The target was a bacterial acylphosphatase.

Target sequence: MTIRVNLVIRGHVQGVFYRASACDQARKLNISGYVRNLADGSVNAVAEGKSKDIQHFINWCKIGPENANVKEVSVTSEPVTNLKTGFQIIS

Starting nanobody (VHH), numbered sequentially and not by an antibody scheme: QVQLVESGGGLVQPGRSLRLSCAASGYTFVPLLMAWYRQAPGKQRELVASILIDTTIDYADSVKGRFTISRDNGKNTVYLQMNSLKPEDTAVYYCNVDDDDYWGQGTQVTVSS

The predicted pose of the binder on its target:
């Protein structure tokens, strides 16, 4: 089943290569979407792919790269687009 | 080691209700997607209902308004309340996590006079 999720990742997650690392993970998992920094210090990611692959991506997001300290990952669903867009860092 | 244990099936008359449960064990995380499938003799396994971690729900058209899926994330358990049961609901019912290819033994539901 293909699903699309909106993630908000909170903690010490900016300035630690979180977005670049998330992009690497998403590409390995063939996930479409994007990741960005939010003004409140959190990271936002939108991810679309097979439900098993999205679960793996979320599990990684809860840990992050070595210097990150992830406190919370909030998950909400979005309507699927069925578009293979790749995964990118955006503003 | 992950395990899926379905329970709550049985033989009931048409129009009656059953409540199915599935305990998912061996997972170190709260599953993103939990679902109920069913397989009638001679047919392919089909999706009945699914529920995401944010409680977004989807139902097969044949069960809308009669079946209700729910989950308890503290117990990694998914439920299916089946009301107004019909003979065509007769099947083995399986739960599933994240569309994984791992399946438990299922629970038999038989709706007959």
């Amino acid at each position: 089943m293909t699903i699309r999720v909106n993630l908000v990742i909170r903690g010490h997650v900016q300035g630690v290569f979180y977005r670049a690392s998330a992009c690497d993970q998403a590409r390995k998992l063939n996930i479409s979407g994007y990741v960005r920094n939010l003004a409140d210090g959190s990271v936002n990611a939108v991810a679309e792919g097979k439900s098993k692959d999205i679960q793996h991506f979320i599990n990684w997001c809860k840990i992050g790269p070595e210097n990150a300290n992830v406190k919370e990952v909030s998950v909400t669903s979005e309507p699927v687009t069925n578009l293979k867009t790749g995964f990118q860092i955006i503003s | 080691q992950v395990q899926l244990v379905e329970s709550g099936g049985g033989l009931v008359q048409p129009g009656r209700s059953l409540r199915l449960s599935c305990a998912a064990s061996g997972y170190t995380f709260v599953p993103l997607l939990m679902a109920w499938y069913r397989q009638a003799p001679g047919k392919q396994r089909e999706l009945v209902a699914s529920i995401l971690i944010d409680t977004t729900i989807d139902y097969a058209d044949s069960v809308k308004g009669r079946f209700t899926i729910s989950r308890d994330n503290g117990k990694n358990t998914v439920y299916l309340q089946m009301n107004s049961l019909k003979p065509e609901d007769t099947a083995v019912y399986y739960c599933n996590v994240d569309d994984d290819d791992y399946w438990g033994q299922g629970t038999q539901v038989t709706v007959s006079s």

All structures and changes in binding described here were computed, and none was measured.

## Mutant 1: D58->N + D98->N

With D58->N + D98->N, predicted affinity rose sharply over the starting design. In CDR3, D98 had rested against target Q55 and made a backbone hydrogen bond to target S51. N98 kept both contacts, added a hydrogen bond to Q55 and settled against S51 and K52 on the same helix, although binder D99 lost its bond to S51. An amide can donate a hydrogen bond where a carboxylate cannot, which may explain the gain. Binder position 58 made no lasting contact in either form, but its contribution was not isolated. Both mutations were kept.

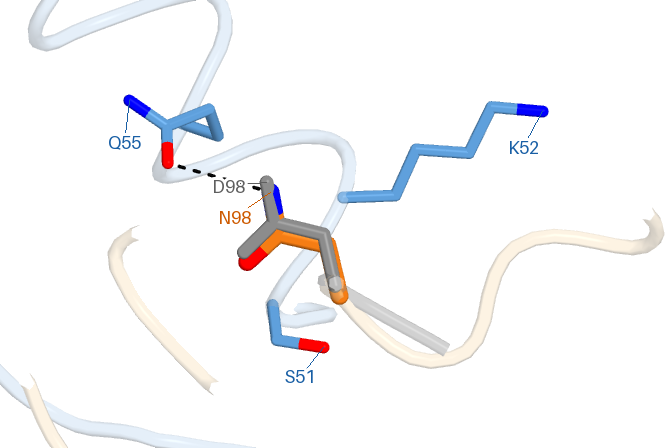
D98->N beside target S51, K52 and Q55, with the old side chain gray, the new one orange and target residues blue. Here and below, any dashes link polar atoms that lie close in one sampled model; the text goes by what most predictions agree on, which may be fewer bonds.

## Mutant 2: F29->H

The F29->H mutant was predicted to bind more weakly than the best design so far. In CDR1, F29 lay across target Q55 and N59, one helical turn apart, whereas histidine reached only Q55. The smaller, more polar ring probably covered this surface less well, and F29 stayed.

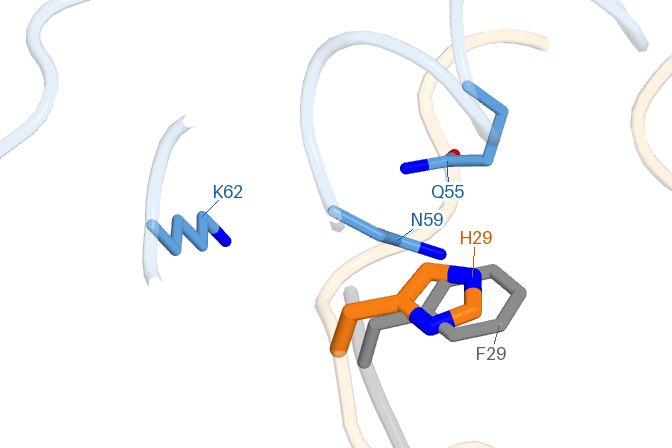
F29->H with target Q55, N59 and K62.

## Mutant 3: F29->L + S50->N

With F29->L + S50->N, predicted affinity fell sharply. L29 held on to target N59 and reached K62 but lost Q55, suggesting that a branched side chain was a poor substitute for a flat ring. Binder position 50 only grazed target M1 before and after, though it may have shared in the loss. Neither mutation was kept.

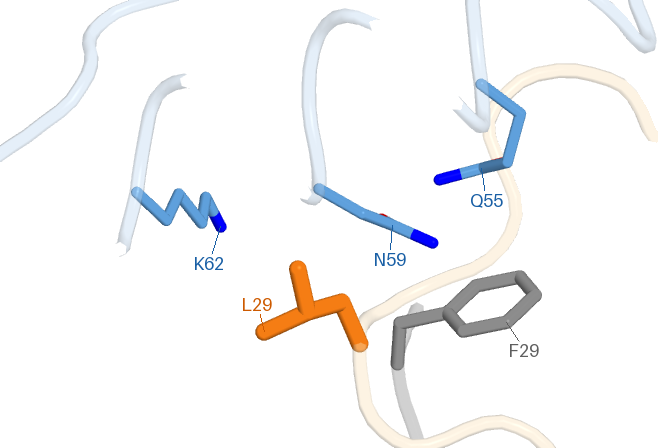
F29->L with target Q55, N59 and K62.

## Mutant 4: N98->T + D99->N

The pair N98->T + D99->N was expected to give a much weaker binder and was discarded. T98 lost the hydrogen bonds to target S51 and Q55, and N99 lost the one to the backbone of target M1. Binder L33 also left S51, and the salt bridge from binder D100 to target K52 broke. Threonine's shorter reach, the lost charge at 99, or both may have loosened CDR3.

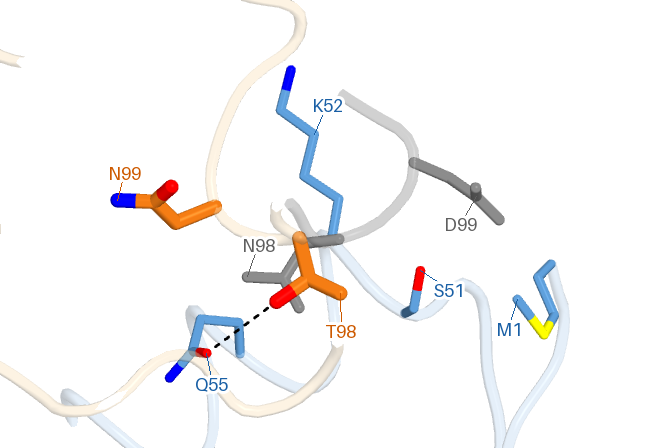
N98->T + D99->N near target M1, S51, K52 and Q55.

## Mutant 5: S50->E + D54->E

Predicted affinity decreased greatly with S50->E + D54->E. In CDR2, D54 had sat against target T76 and S77, hydrogen bonding to both the backbone and side chain of S77. Glutamate, with the same charge but one more carbon, held none of these contacts, which suggested that length mattered. E50 met target M1 and binder L52 and I53 gained contacts on the target strand, while L32 lost target I3 and N98 eased away from target S51. The pair was dropped.

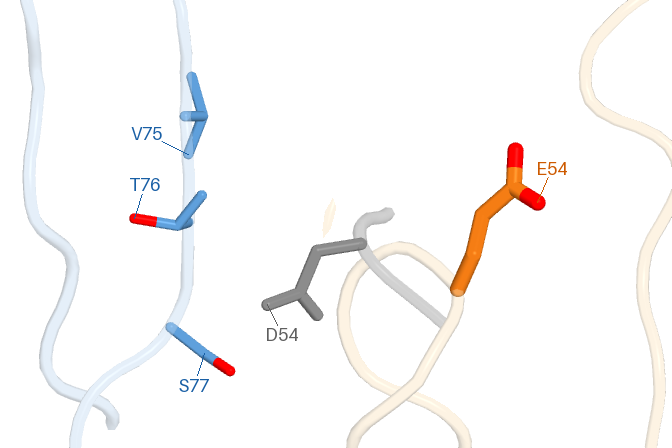
D54->E beside target V75, T76 and S77.

## Mutant 6: L32->V

The L32->V mutant was predicted to bind more tightly and became the best design so far. Valine gave up target I54 but retained I3, Q55 and I58, along with the backbone hydrogen bond to Q55. Binder D99 regained its hydrogen bond to target S51, while N98 sat less closely against that serine. A compact hydrophobic side chain may have fitted this largely nonpolar patch more easily, but the contacts alone did not explain the gain.

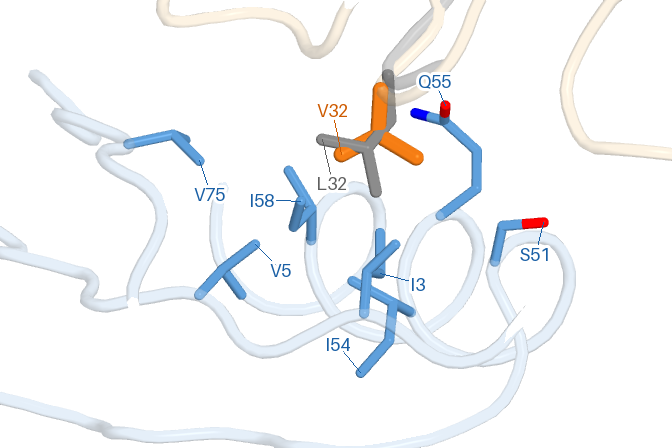
L32->V among target I3, V5, S51, I54, Q55, I58 and V75.

## Mutant 7: I53->M + D54->Y

After I53->M + D54->Y, predicted affinity fell steeply. Methionine preserved the contact with target V75, but tyrosine found no stable partner and both hydrogen bonds from position 54 to target S77 disappeared. Binder L52 gained S77, while V32 lost target I58. Losing the aspartate seemed the likelier cause, and neither mutation was retained.

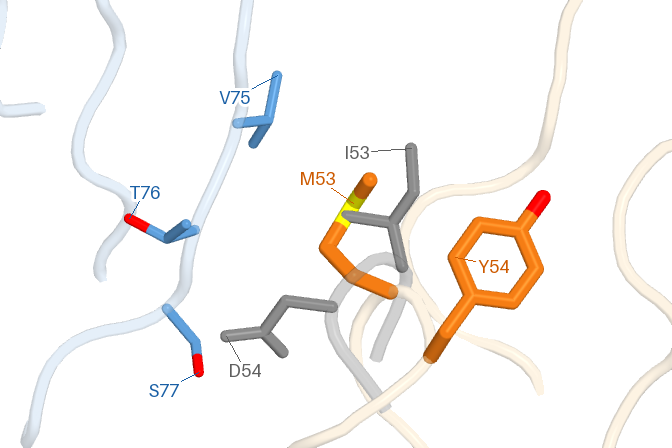
I53->M + D54->Y beside target V75, T76 and S77.

## Mutant 8: F29->I + L33->G

The F29->I + L33->G mutant was expected to be a far weaker binder and was set aside. It could not be placed reliably on the target, so its contacts were unknown. The mutations removed the ring covering target Q55 and N59 and the side chain resting on target M1 and S51, plausibly costing CDR1 two supports at once.

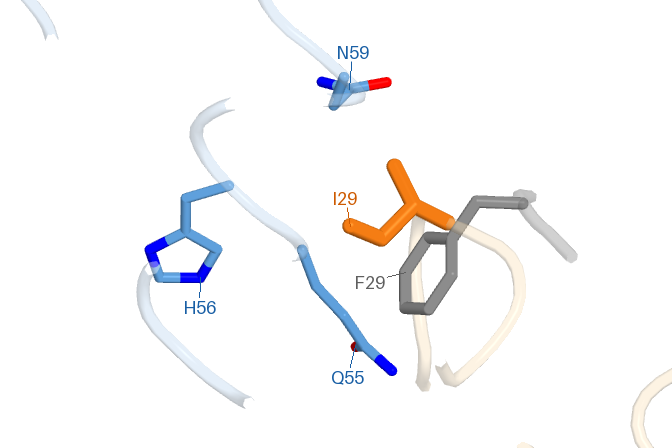
F29->I with target Q55, H56 and N59.

## Mutant 9: S50->L + D54->F

Combining S50->L + D54->F caused a large decrease in predicted affinity. No trustworthy model of the complex emerged. Binder S50 had only skimmed target M1, whereas D54 had made hydrogen bonds to target S77 that a phenylalanine side chain cannot form. That loss was a plausible cause, and the best design so far stood.

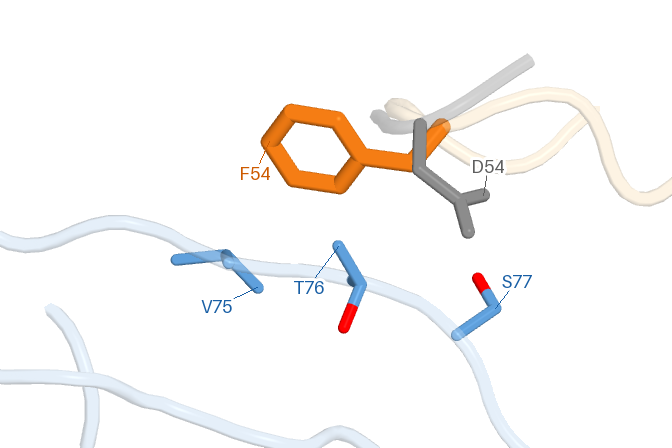
D54->F with target V75, T76 and S77.

## Mutant 10: L52->F + D54->Y

The L52->F + D54->Y mutant was predicted to bind far more weakly and was not kept. Its position on the target was also uncertain. Two bulky rings had replaced the leucine touching target I3 and the aspartate bonded to target S77, so crowding and lost hydrogen bonds were both possible explanations.

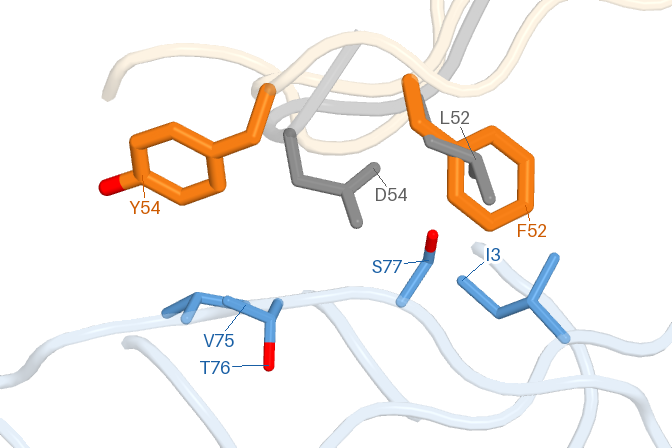
L52->F + D54->Y with target I3, V75, T76 and S77.

## Mutant 11: T55->G + D100->E

Predicted affinity increased with T55->G + D100->E, and both mutations were carried forward. Binder position 55 had no persistent target contact before or after. E100 leaned against target K52 in place of the salt bridge made by D100, and binder D99 lost its hydrogen bond to target S51. These contacts did not account for the improvement. Glycine may have eased the CDR2 turn, or the longer glutamate may have fitted better beside the lysine.

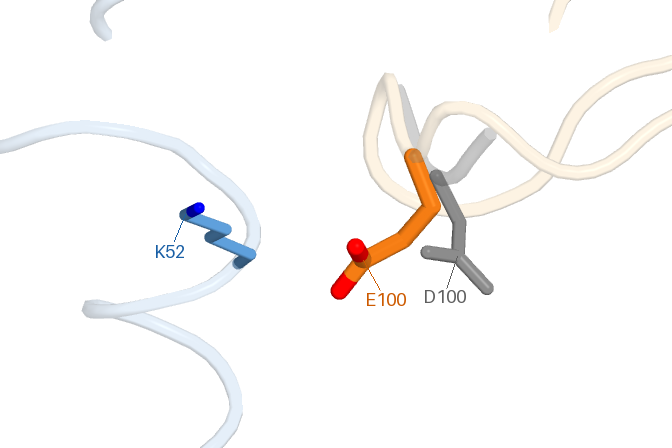
D100->E beside target K52.

## Mutant 12: V32->L + E100->D

With V32->L + E100->D, which restored two starting residues, predicted affinity fell greatly. L32 regained target I54 but lacked the contact that valine by then made with target S51. D100 scarcely reached target K52, and binder F29 lost target N59. The result supported keeping V32 and E100, without showing which mattered more.

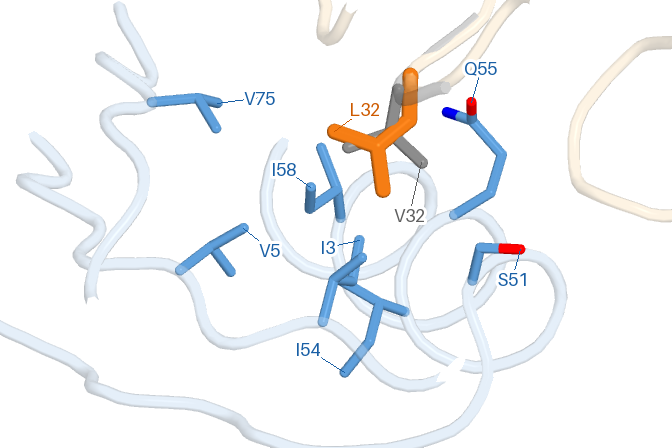
V32->L among target I3, V5, S51, I54, Q55, I58 and V75.

## Mutant 13: F29->Y

The mutation F29->Y left predicted affinity essentially unchanged. Tyrosine covered target Q55 and N59 just as phenylalanine had. Together with the histidine result, this suggested that a six-membered aromatic ring suited the site and that the hydroxyl added little. The best design so far kept F29.

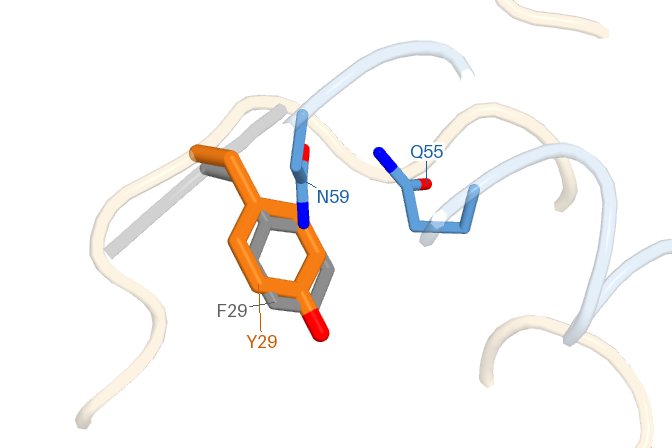
F29->Y with target Q55 and N59.

## Mutant 14: D99->R

The D99->R mutant was predicted to bind much more weakly. D99 had accepted a hydrogen bond from the backbone of target M1, a role unsuited to a long, positive side chain. The nanobody was modelled in a different orientation, with R99 against target I90 and S91 and near the like charge of target R36. The lost bond and charge repulsion may both have contributed, and D99 remained.

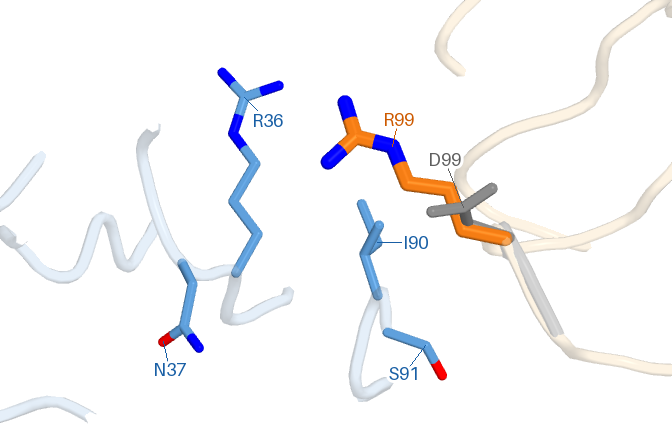
D99->R near target R36, N37, I90 and S91, with the previous binder superimposed on the new pose.

## Mutant 15: L52->F + T56->L

Predicted affinity decreased with L52->F + T56->L. F52 touched target M1 and S77 in addition to I3, but L56 could not replace the hydrogen bond from threonine to S77, and binder L33 lost target S51. The broader contact of the ring apparently did not offset these losses. Neither mutation was adopted.

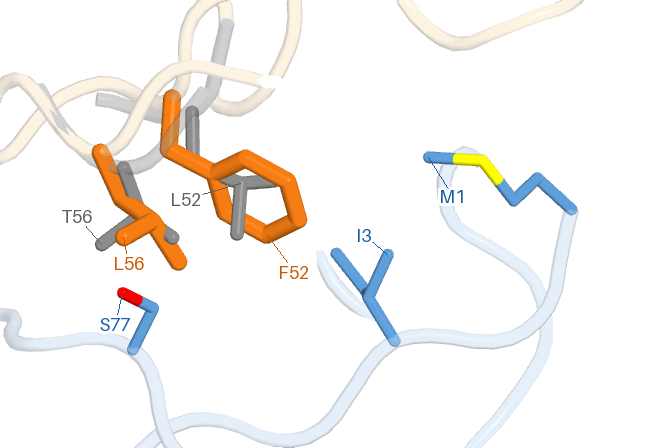
L52->F + T56->L near target M1, I3 and S77.

## Mutant 16: V30->M + L33->Y

The V30->M + L33->Y mutant was expected to be a much weaker binder and was rejected. M30 gained a backbone hydrogen bond to target Q55, and Y33 still met target M1 and S51. Elsewhere, binder N98 drew closer to S51, but F29 traded target Q55 for K62, V32 lost target I58 and L52 lost target I3. The larger side chains may have pushed their neighbors off these hydrophobic contacts.

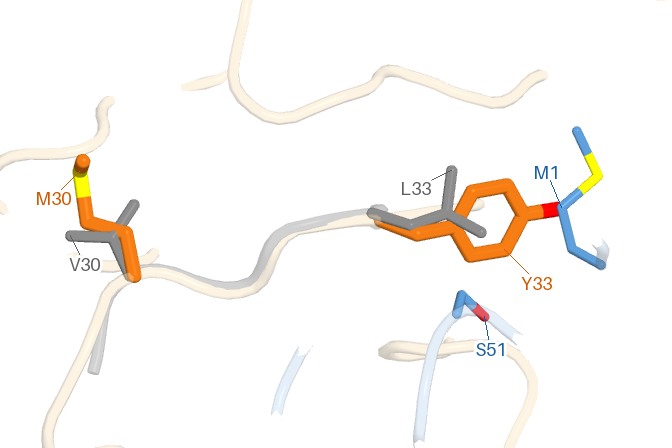
V30->M + L33->Y with target M1 and S51.

## Mutant 17: L33->T

With L33->T, predicted affinity fell. Leucine had nestled against target M1 and S51, whereas threonine only brushed them and nearby I3. The shorter, more polar side chain probably left this space underfilled, and L33 was retained.

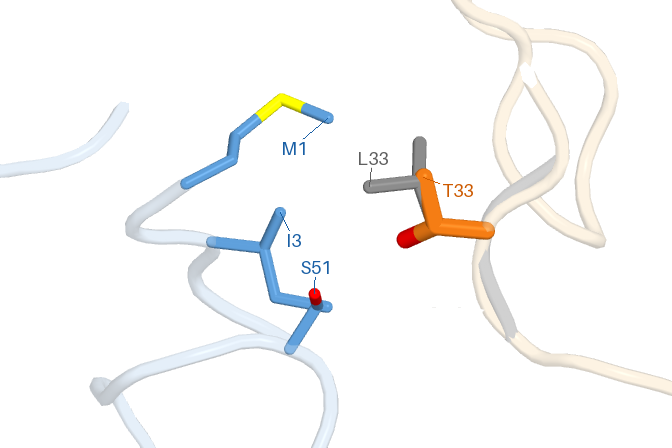
L33->T near target M1, I3 and S51.

## The final design

The best design overall was mutant 11, carrying L32->V + T55->G + D58->N + D98->N + D100->E. It was predicted to bind far more tightly than the starting nanobody, and its interface was modelled with confidence.

Final sequence: QVQLVESGGGLVQPGRSLRLSCAASGYTFVPVLMAWYRQAPGKQRELVASILIDGTINYADSVKGRFTISRDNGKNTVYLQMNSLKPEDTAVYYCNVNDEDYWGQGTQVTVSS

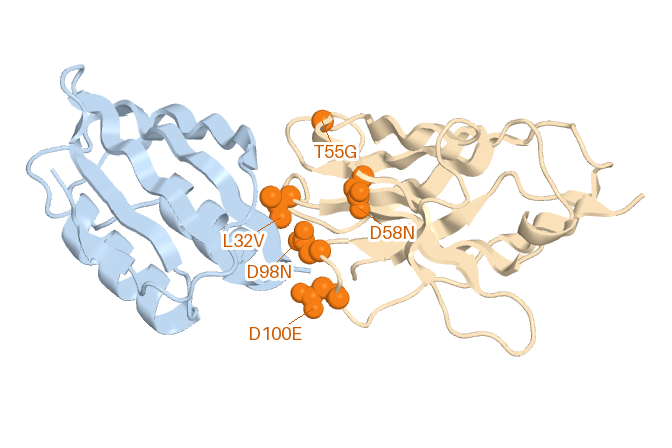
The final complex, with the target pale blue, the binder pale orange and side chains that differ from the start as orange spheres.

## What the predictions favored

Along the target helix containing S51, Q55 and N59, the predictions favored phenylalanine or tyrosine at binder position 29, a compact valine at 32 and leucine at 33. In CDR3, they favored an amide at 98 to hydrogen bond with target Q55 and aspartate at 99 for the backbone of target M1. Glutamate at 100 lay against target K52, although it, like N98, was only ever changed alongside another residue.

At the target strands, the favored binder placed hydrophobic L52 and I53 against target I3 and V75 respectively, while the short, polar D54 and T56 hydrogen bonded to target S77. Every mutant lacking D54 had much lower predicted affinity, though each also carried a second mutation.

The predictions argued against longer or aromatic residues at binder position 54, arginine at 99, smaller side chains at 29 or 33, and added bulk at 30 and 33 together. New contacts seldom helped when they came at the expense of the hydrogen bonds and close fits already in place.